# Tuning an antibody Fv against an acyl carrier protein

The target, an acyl carrier protein from Algoriphagus: MKGIIKKSKIMISVFREFGIPITGTKKFRQFYSDIPVDKIYVEGILFELECRLGVTLEDSVNEQIHSPLDVIMAFKAKALA

The starting antibody: VH: QVQLQESGPGLVKPSETLSLTCTVSGFSLSRVNIHWVRQAPGKGLEWLGVIYGSRGTRYNTPFTSRLTISVDTSKNQFSLKLSSVTAADTAVYYCARFDFLGFDHWGQGTLVTVSS VL: EIVLTQSPDFQSVTPKEKVTITCRASQSVDDLLHWYQQKPDQSPKLLIKHASTLLSGIPSRFSGSGSGTDFTLTINSLEAEDAATYYCQQIFSSSRTFGQGTKLEIK

The site was largely helical, with hydrophobic Phe18, Ile40, Phe47 and Cys51 set among charged Glu17, Glu48 and Arg52. Antibody residues are marked heavy or light throughout, and unmarked residues are the target's. Numbering is sequential along each chain.

All structures and binding outcomes were computed, and no experiment backs them. Each candidate was made from the baseline, the best design up to that point, and compared with it.

## The light-chain loops near Glu48 and Arg52

The first candidate combined light F92N and R96H in CDR-L3. Light Phe92 had made a backbone hydrogen bond to Arg52, while light Arg96 had formed a salt bridge with Glu48, close to the like charge of Arg52. For this variant, predicted affinity declined. No reliable pose emerged, so loss of the salt bridge was only a possible cause.

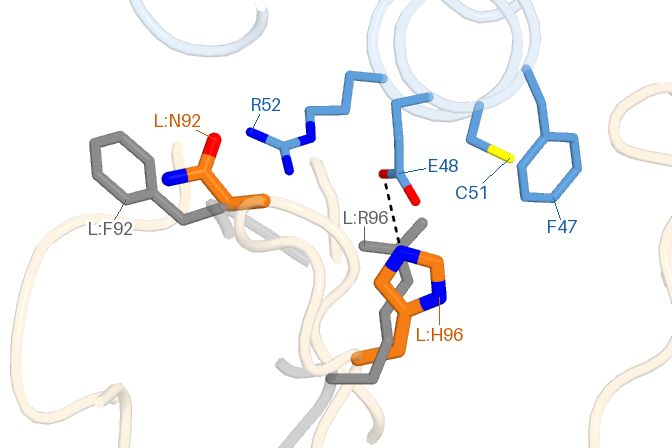
Light R96H and F92N near Phe47, Glu48, Cys51 and Arg52, with old side chains gray, new ones orange and target residues blue. Dashes in these pictures mark polar contacts in a single prediction; the text counts only contacts that most of the models share.

Light D31E and R96G changed two salt-bridging residues, the partners of Lys6 and Glu48 respectively. The sequence containing them was predicted to bind more loosely, and its placement was again uncertain. Both candidates had removed light Arg96, which suggested that its charge mattered, although neither tested it alone.

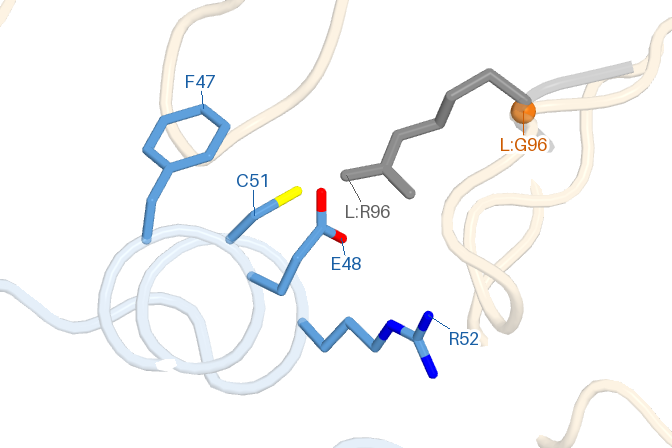
Light R96G near Phe47, Glu48, Cys51 and Arg52.

## The loops around Phe18 and Phe47

Heavy R58L replaced a CDR-H2 arginine that had only grazed Glu17, Phe18 and Tyr41. The mutation was predicted to weaken binding. The complex could not be modelled with confidence, and the faint original contacts did not explain the decline.

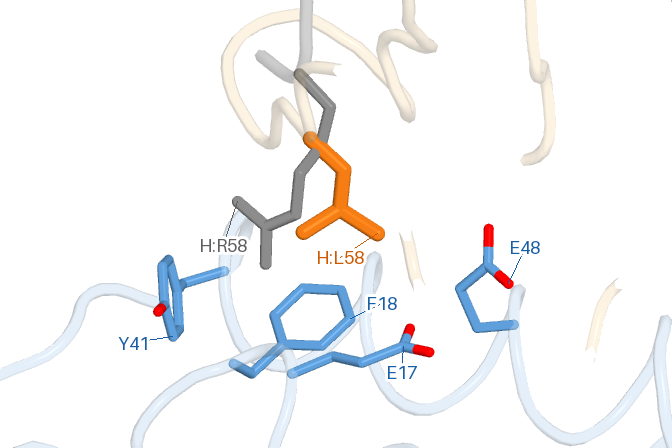
Heavy R58L near Glu17, Phe18, Tyr41 and Glu48.

The next candidate paired heavy F100K with light S94I. Heavy Phe100, in CDR-H3, had rested against Glu50 and Thr56, and light Ser94 had made backbone and side-chain hydrogen bonds to Glu17. This variant was expected to bind far more avidly than the baseline, and both mutations were carried forward.

Light Ile94 kept the backbone bond and packed against Glu17, Phe18 and Glu48, whereas heavy Lys100 made only glancing contacts. Heavy Ser54 gained a backbone hydrogen bond to Asp38, and heavy Thr73 met Ile40. Covering Phe18 with a branched hydrophobic side chain plausibly helped, but the two mutations' contributions could not be separated.

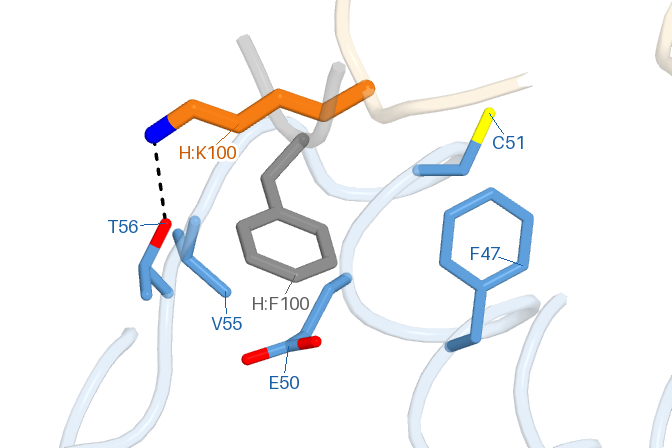
Heavy F100K near Phe47, Glu50, Cys51 and Thr56.

Heavy R31K and R55G came next. Heavy Arg31, in CDR-H1, had formed salt bridges with Glu50 and Asp59 and a hydrogen bond to the Leu57 backbone. Heavy Arg55, in CDR-H2, had bonded to the Pro36 backbone and leaned on Tyr41. With these mutations in place, modelled binding was worse. Heavy Lys31 kept only the Asp59 bridge, heavy Gly55 merely brushed Ile40, and the Asp38 bond disappeared. The thinner polar network may have been responsible.

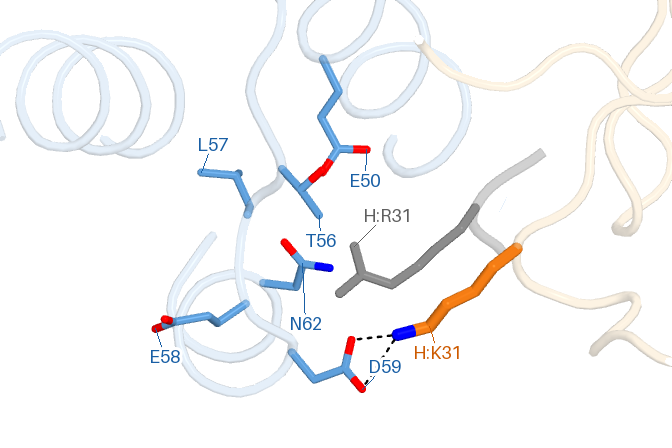
Heavy R31K near Glu50, Leu57 and Asp59.

Heavy N33L and light S93G altered a CDR-H1 asparagine lying against Phe47 and a CDR-L3 serine at the fringe of Glu17 and Arg52. The pair amounted to a large predicted downgrade. Both new residues kept similar contacts, but heavy Arg31 lost its bond to Leu57 and light Ile94 its backbone bond to Glu17. Leucine's bulk or glycine's flexibility may have disturbed these neighbours.

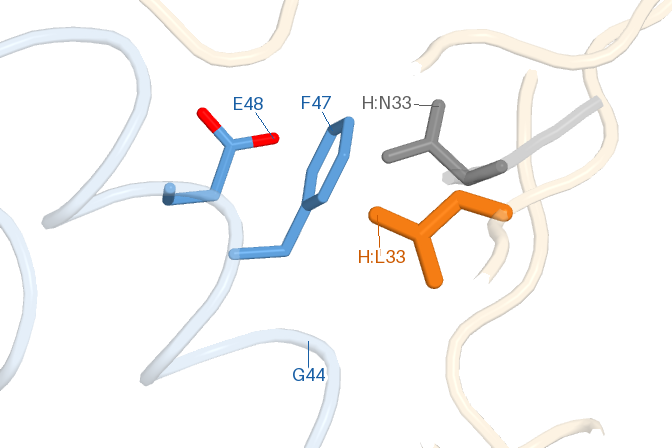
Heavy N33L near Gly44, Phe47 and Glu48.

Light L32I changed the branching of a CDR-L1 side chain that packed against Arg52. Computed affinity declined. Isoleucine still met Arg52, but heavy Arg55 left Tyr41 and heavy Thr73 left Ile40, suggesting that even a conservative swap could alter how the other chain sat.

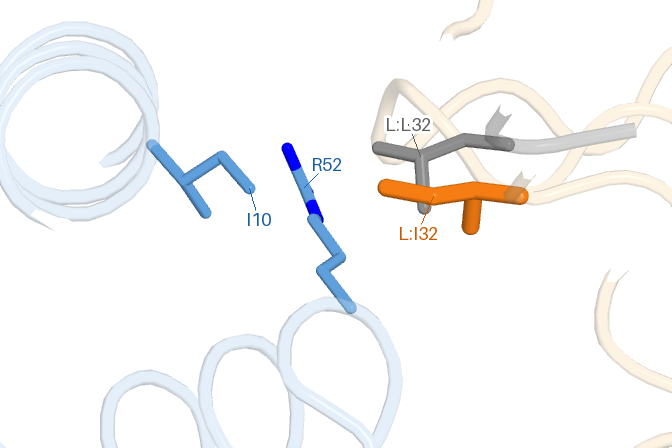
Light L32I near Ile10 and Arg52.

## The heavy-chain loops along Ile40 to Cys51

Heavy R55A removed the arginine touching Pro36 and Tyr41, while light S93E put an acid where serine had skimmed Glu17 and Arg52. This sequence was predicted to bind about as tightly as the baseline, which was retained. Heavy Ala55 had no lasting contact, light Glu93 stayed peripheral, and heavy Arg31 lost Glu50 and Leu57. Those contacts were apparently dispensable here, or their loss was offset.

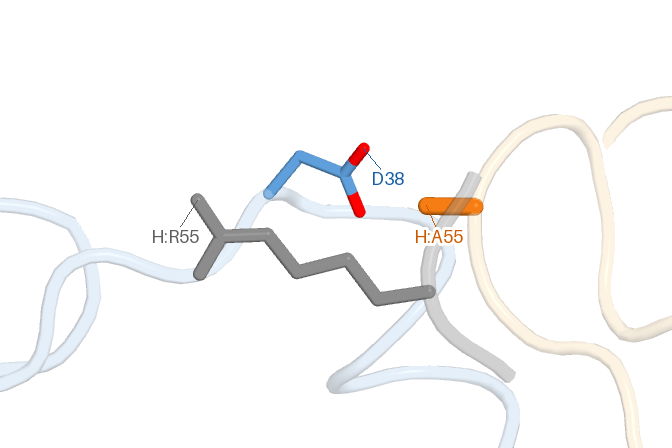
Heavy R55A near Asp38, with the old binder laid onto the new pose.

Heavy R31K returned, this time with heavy F98E. The arginine had engaged Glu50, Asp59 and Leu57, and heavy Phe98, in CDR-H3, had covered Phe47 and Cys51. The pair was predicted to strengthen binding and joined the baseline.

The pose shifted, leaving heavy Lys31 just touching Phe47 and heavy Glu98 against Cys51. Heavy Tyr52 gained packing with Phe47, and heavy Arg55 traded Tyr41 for Ile40 and a salt bridge with Glu43. The benefit probably came from this reseating, though neither mutation could be credited alone.

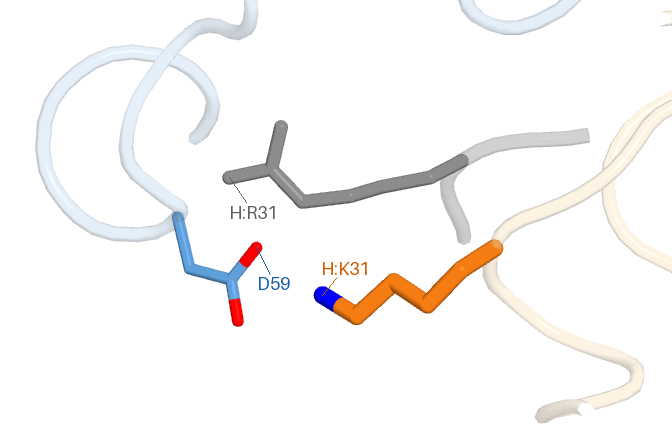
Heavy R31K near Asp59, with the old binder laid onto the new pose.

Heavy R55G was then tried alone, removing the side chain that now engaged Ile40 and Glu43. The variant was expected to bind more avidly and became the baseline. Glycine scarcely reached Ile40, but neighbouring heavy Ser54 settled against Glu43 and Phe47. A smaller, more flexible residue may have let the loop lie closer in this pose. The same mutation had been part of a losing pair earlier, so its value seemed to depend on context.

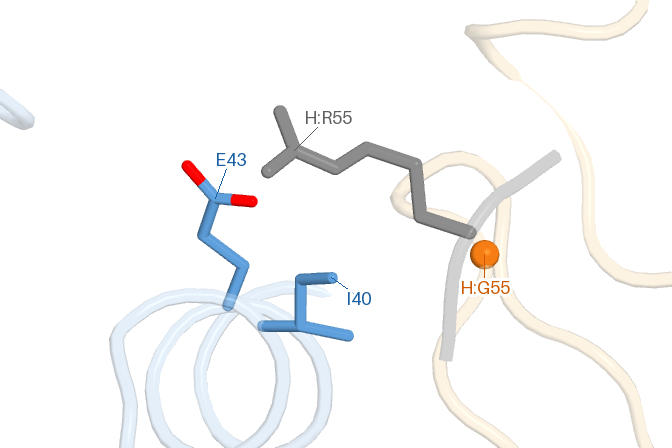
Heavy R55G near Ile40 and Glu43.

## The loops bordering Glu17, Cys51 and Arg52

Heavy G53M and light S93W enlarged two small residues. Heavy Gly53, in CDR-H2, had grazed Phe47, while light Ser93 now made a hydrogen bond to Glu17 and a backbone bond to Arg52. With both in place, modelled binding was far worse. Methionine added no real packing, tryptophan exchanged the Glu17 bond for packing, and contacts from heavy Ser54 to Phe47 and heavy Leu101 to Cys51 and Arg52 vanished. Bulk at either position may have pried those surfaces apart.

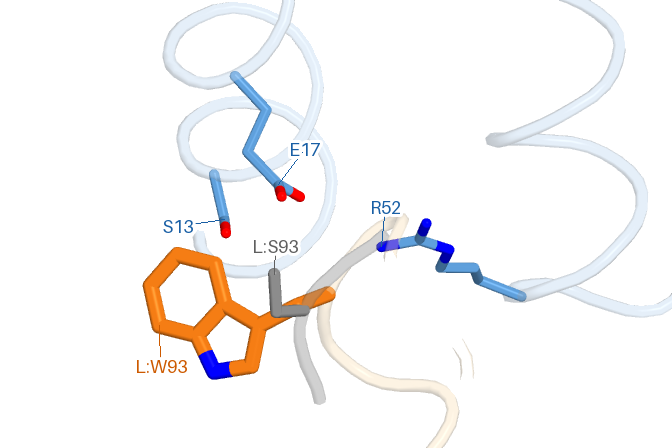
Light S93W near Ser13, Glu17 and Arg52.

Heavy L101D replaced the CDR-H3 leucine resting on Cys51 and Arg52. It was a predicted downgrade. Aspartate found no stable partner, and contacts gained elsewhere did not compensate. A short, charged side chain is costly to remove from water and probably suited this spot poorly.

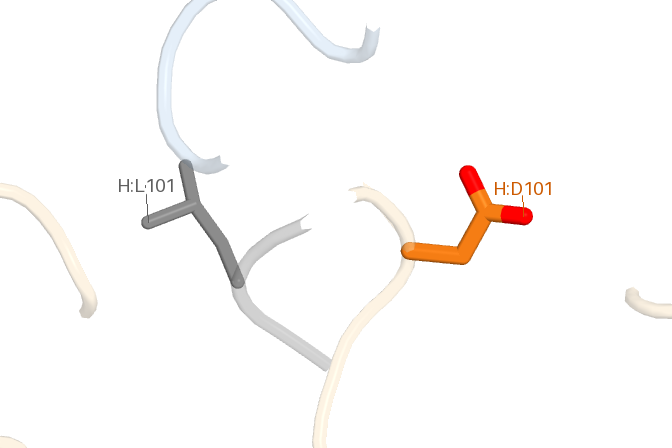
Heavy L101D, with the old binder laid onto the new pose and no target residue close enough to draw.

Heavy R58W was paired with light F92D. In this baseline, heavy Arg58 had bonded to the Glu17 backbone and lain against Phe18, and light Phe92 had made its backbone bond to Arg52. Predicted affinity declined. Tryptophan packed against Glu17 and Phe18, aspartate hardly reached the target, and both hydrogen bonds were gone. Packing apparently did not replace them.

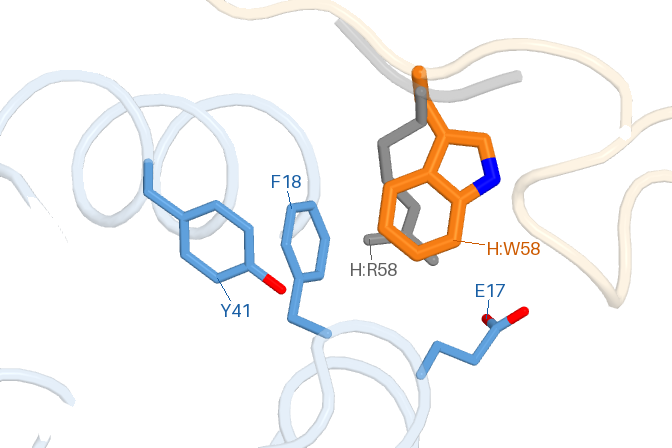
Heavy R58W near Glu17, Phe18 and Tyr41.

Heavy L101D reappeared with light S93T, changing the leucine on Cys51 and Arg52 and the serine bonded to Glu17 and Arg52. This sequence was predicted to bind more loosely. Aspartate again sat free, and threonine lost both hydrogen bonds. The pose shifted and drew heavy Tyr52 off Gly44 and Phe47, which may have added to the cost of the aspartate.

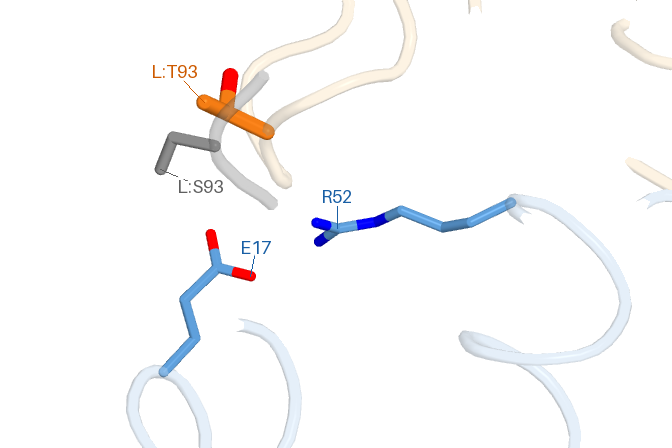
Light S93T near Glu17 and Arg52.

Heavy V32Y and L101Q changed a CDR-H1 valine with no regular target contact and the same leucine on Cys51 and Arg52. They were predicted to leave binding about unchanged, so the baseline stood. Tyrosine brushed Phe47 and glutamine made no lasting contact, while heavy Lys31 gained a salt bridge with Asp59 and heavy Asn33 met Phe47. Either a neutral residue was easier to accommodate than aspartate, or the tyrosine offset the loss of leucine.

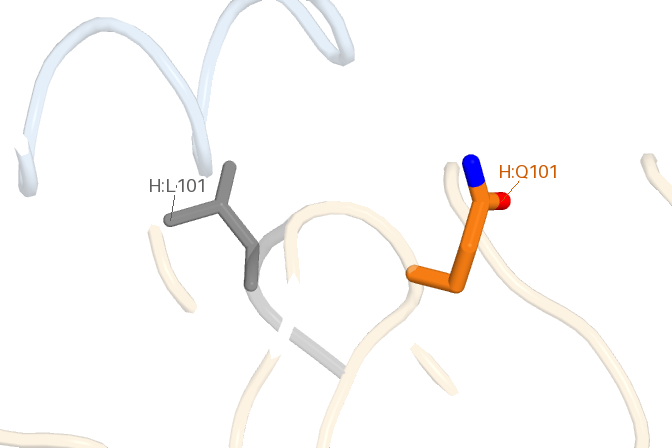
Heavy L101Q, with the old binder laid onto the new pose and no target residue close enough to draw.

## The interface as a whole

The best design carried heavy R31K, R55G, F98E and F100K with light S94I, and was predicted to bind far better than the starting antibody.

Its sequence: VH: QVQLQESGPGLVKPSETLSLTCTVSGFSLSKVNIHWVRQAPGKGLEWLGVIYGSGGTRYNTPFTSRLTISVDTSKNQFSLKLSSVTAADTAVYYCAREDKLGFDHWGQGTLVTVSS VL: EIVLTQSPDFQSVTPKEKVTITCRASQSVDDLLHWYQQKPDQSPKLLIKHASTLLSGIPSRFSGSGSGTDFTLTINSLEAEDAATYYCQQIFSISRTFGQGTKLEIK

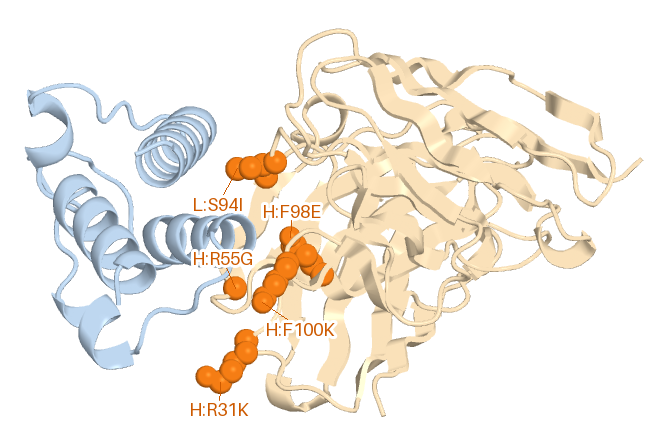
The final complex, with the target pale blue, the binder pale orange and side chains that differ from the start as orange spheres.

The predictions favored an aromatic residue at the centre, where heavy Tyr52, never itself mutated, packed against Phe18, Gly44, Phe47 and Glu48 and hydrogen-bonded to Glu48. Heavy Arg58 bonded to the Glu17 backbone and light Arg96 paired with Glu48, and every candidate replacing either arginine fared worse. The preferred design also placed hydrophobic light Ile94 on Phe18 and heavy Leu101 on Cys51 and Arg52, while light residues 91 to 93 held Arg52 through backbone hydrogen bonds.

In the final pose, the predictions favored small residues at heavy 53 to 55, with heavy Ser54 against Glu43 and Phe47. They disfavored aspartate at heavy 101 and isoleucine at light 32. The largest predicted losses came from heavy N33L with light S93G and heavy G53M with light S93W, making those pairs the clearest ones to avoid. Charge matching alone was an incomplete guide, since the best design tolerated heavy Glu98 near Glu48 and light Arg96 near Arg52.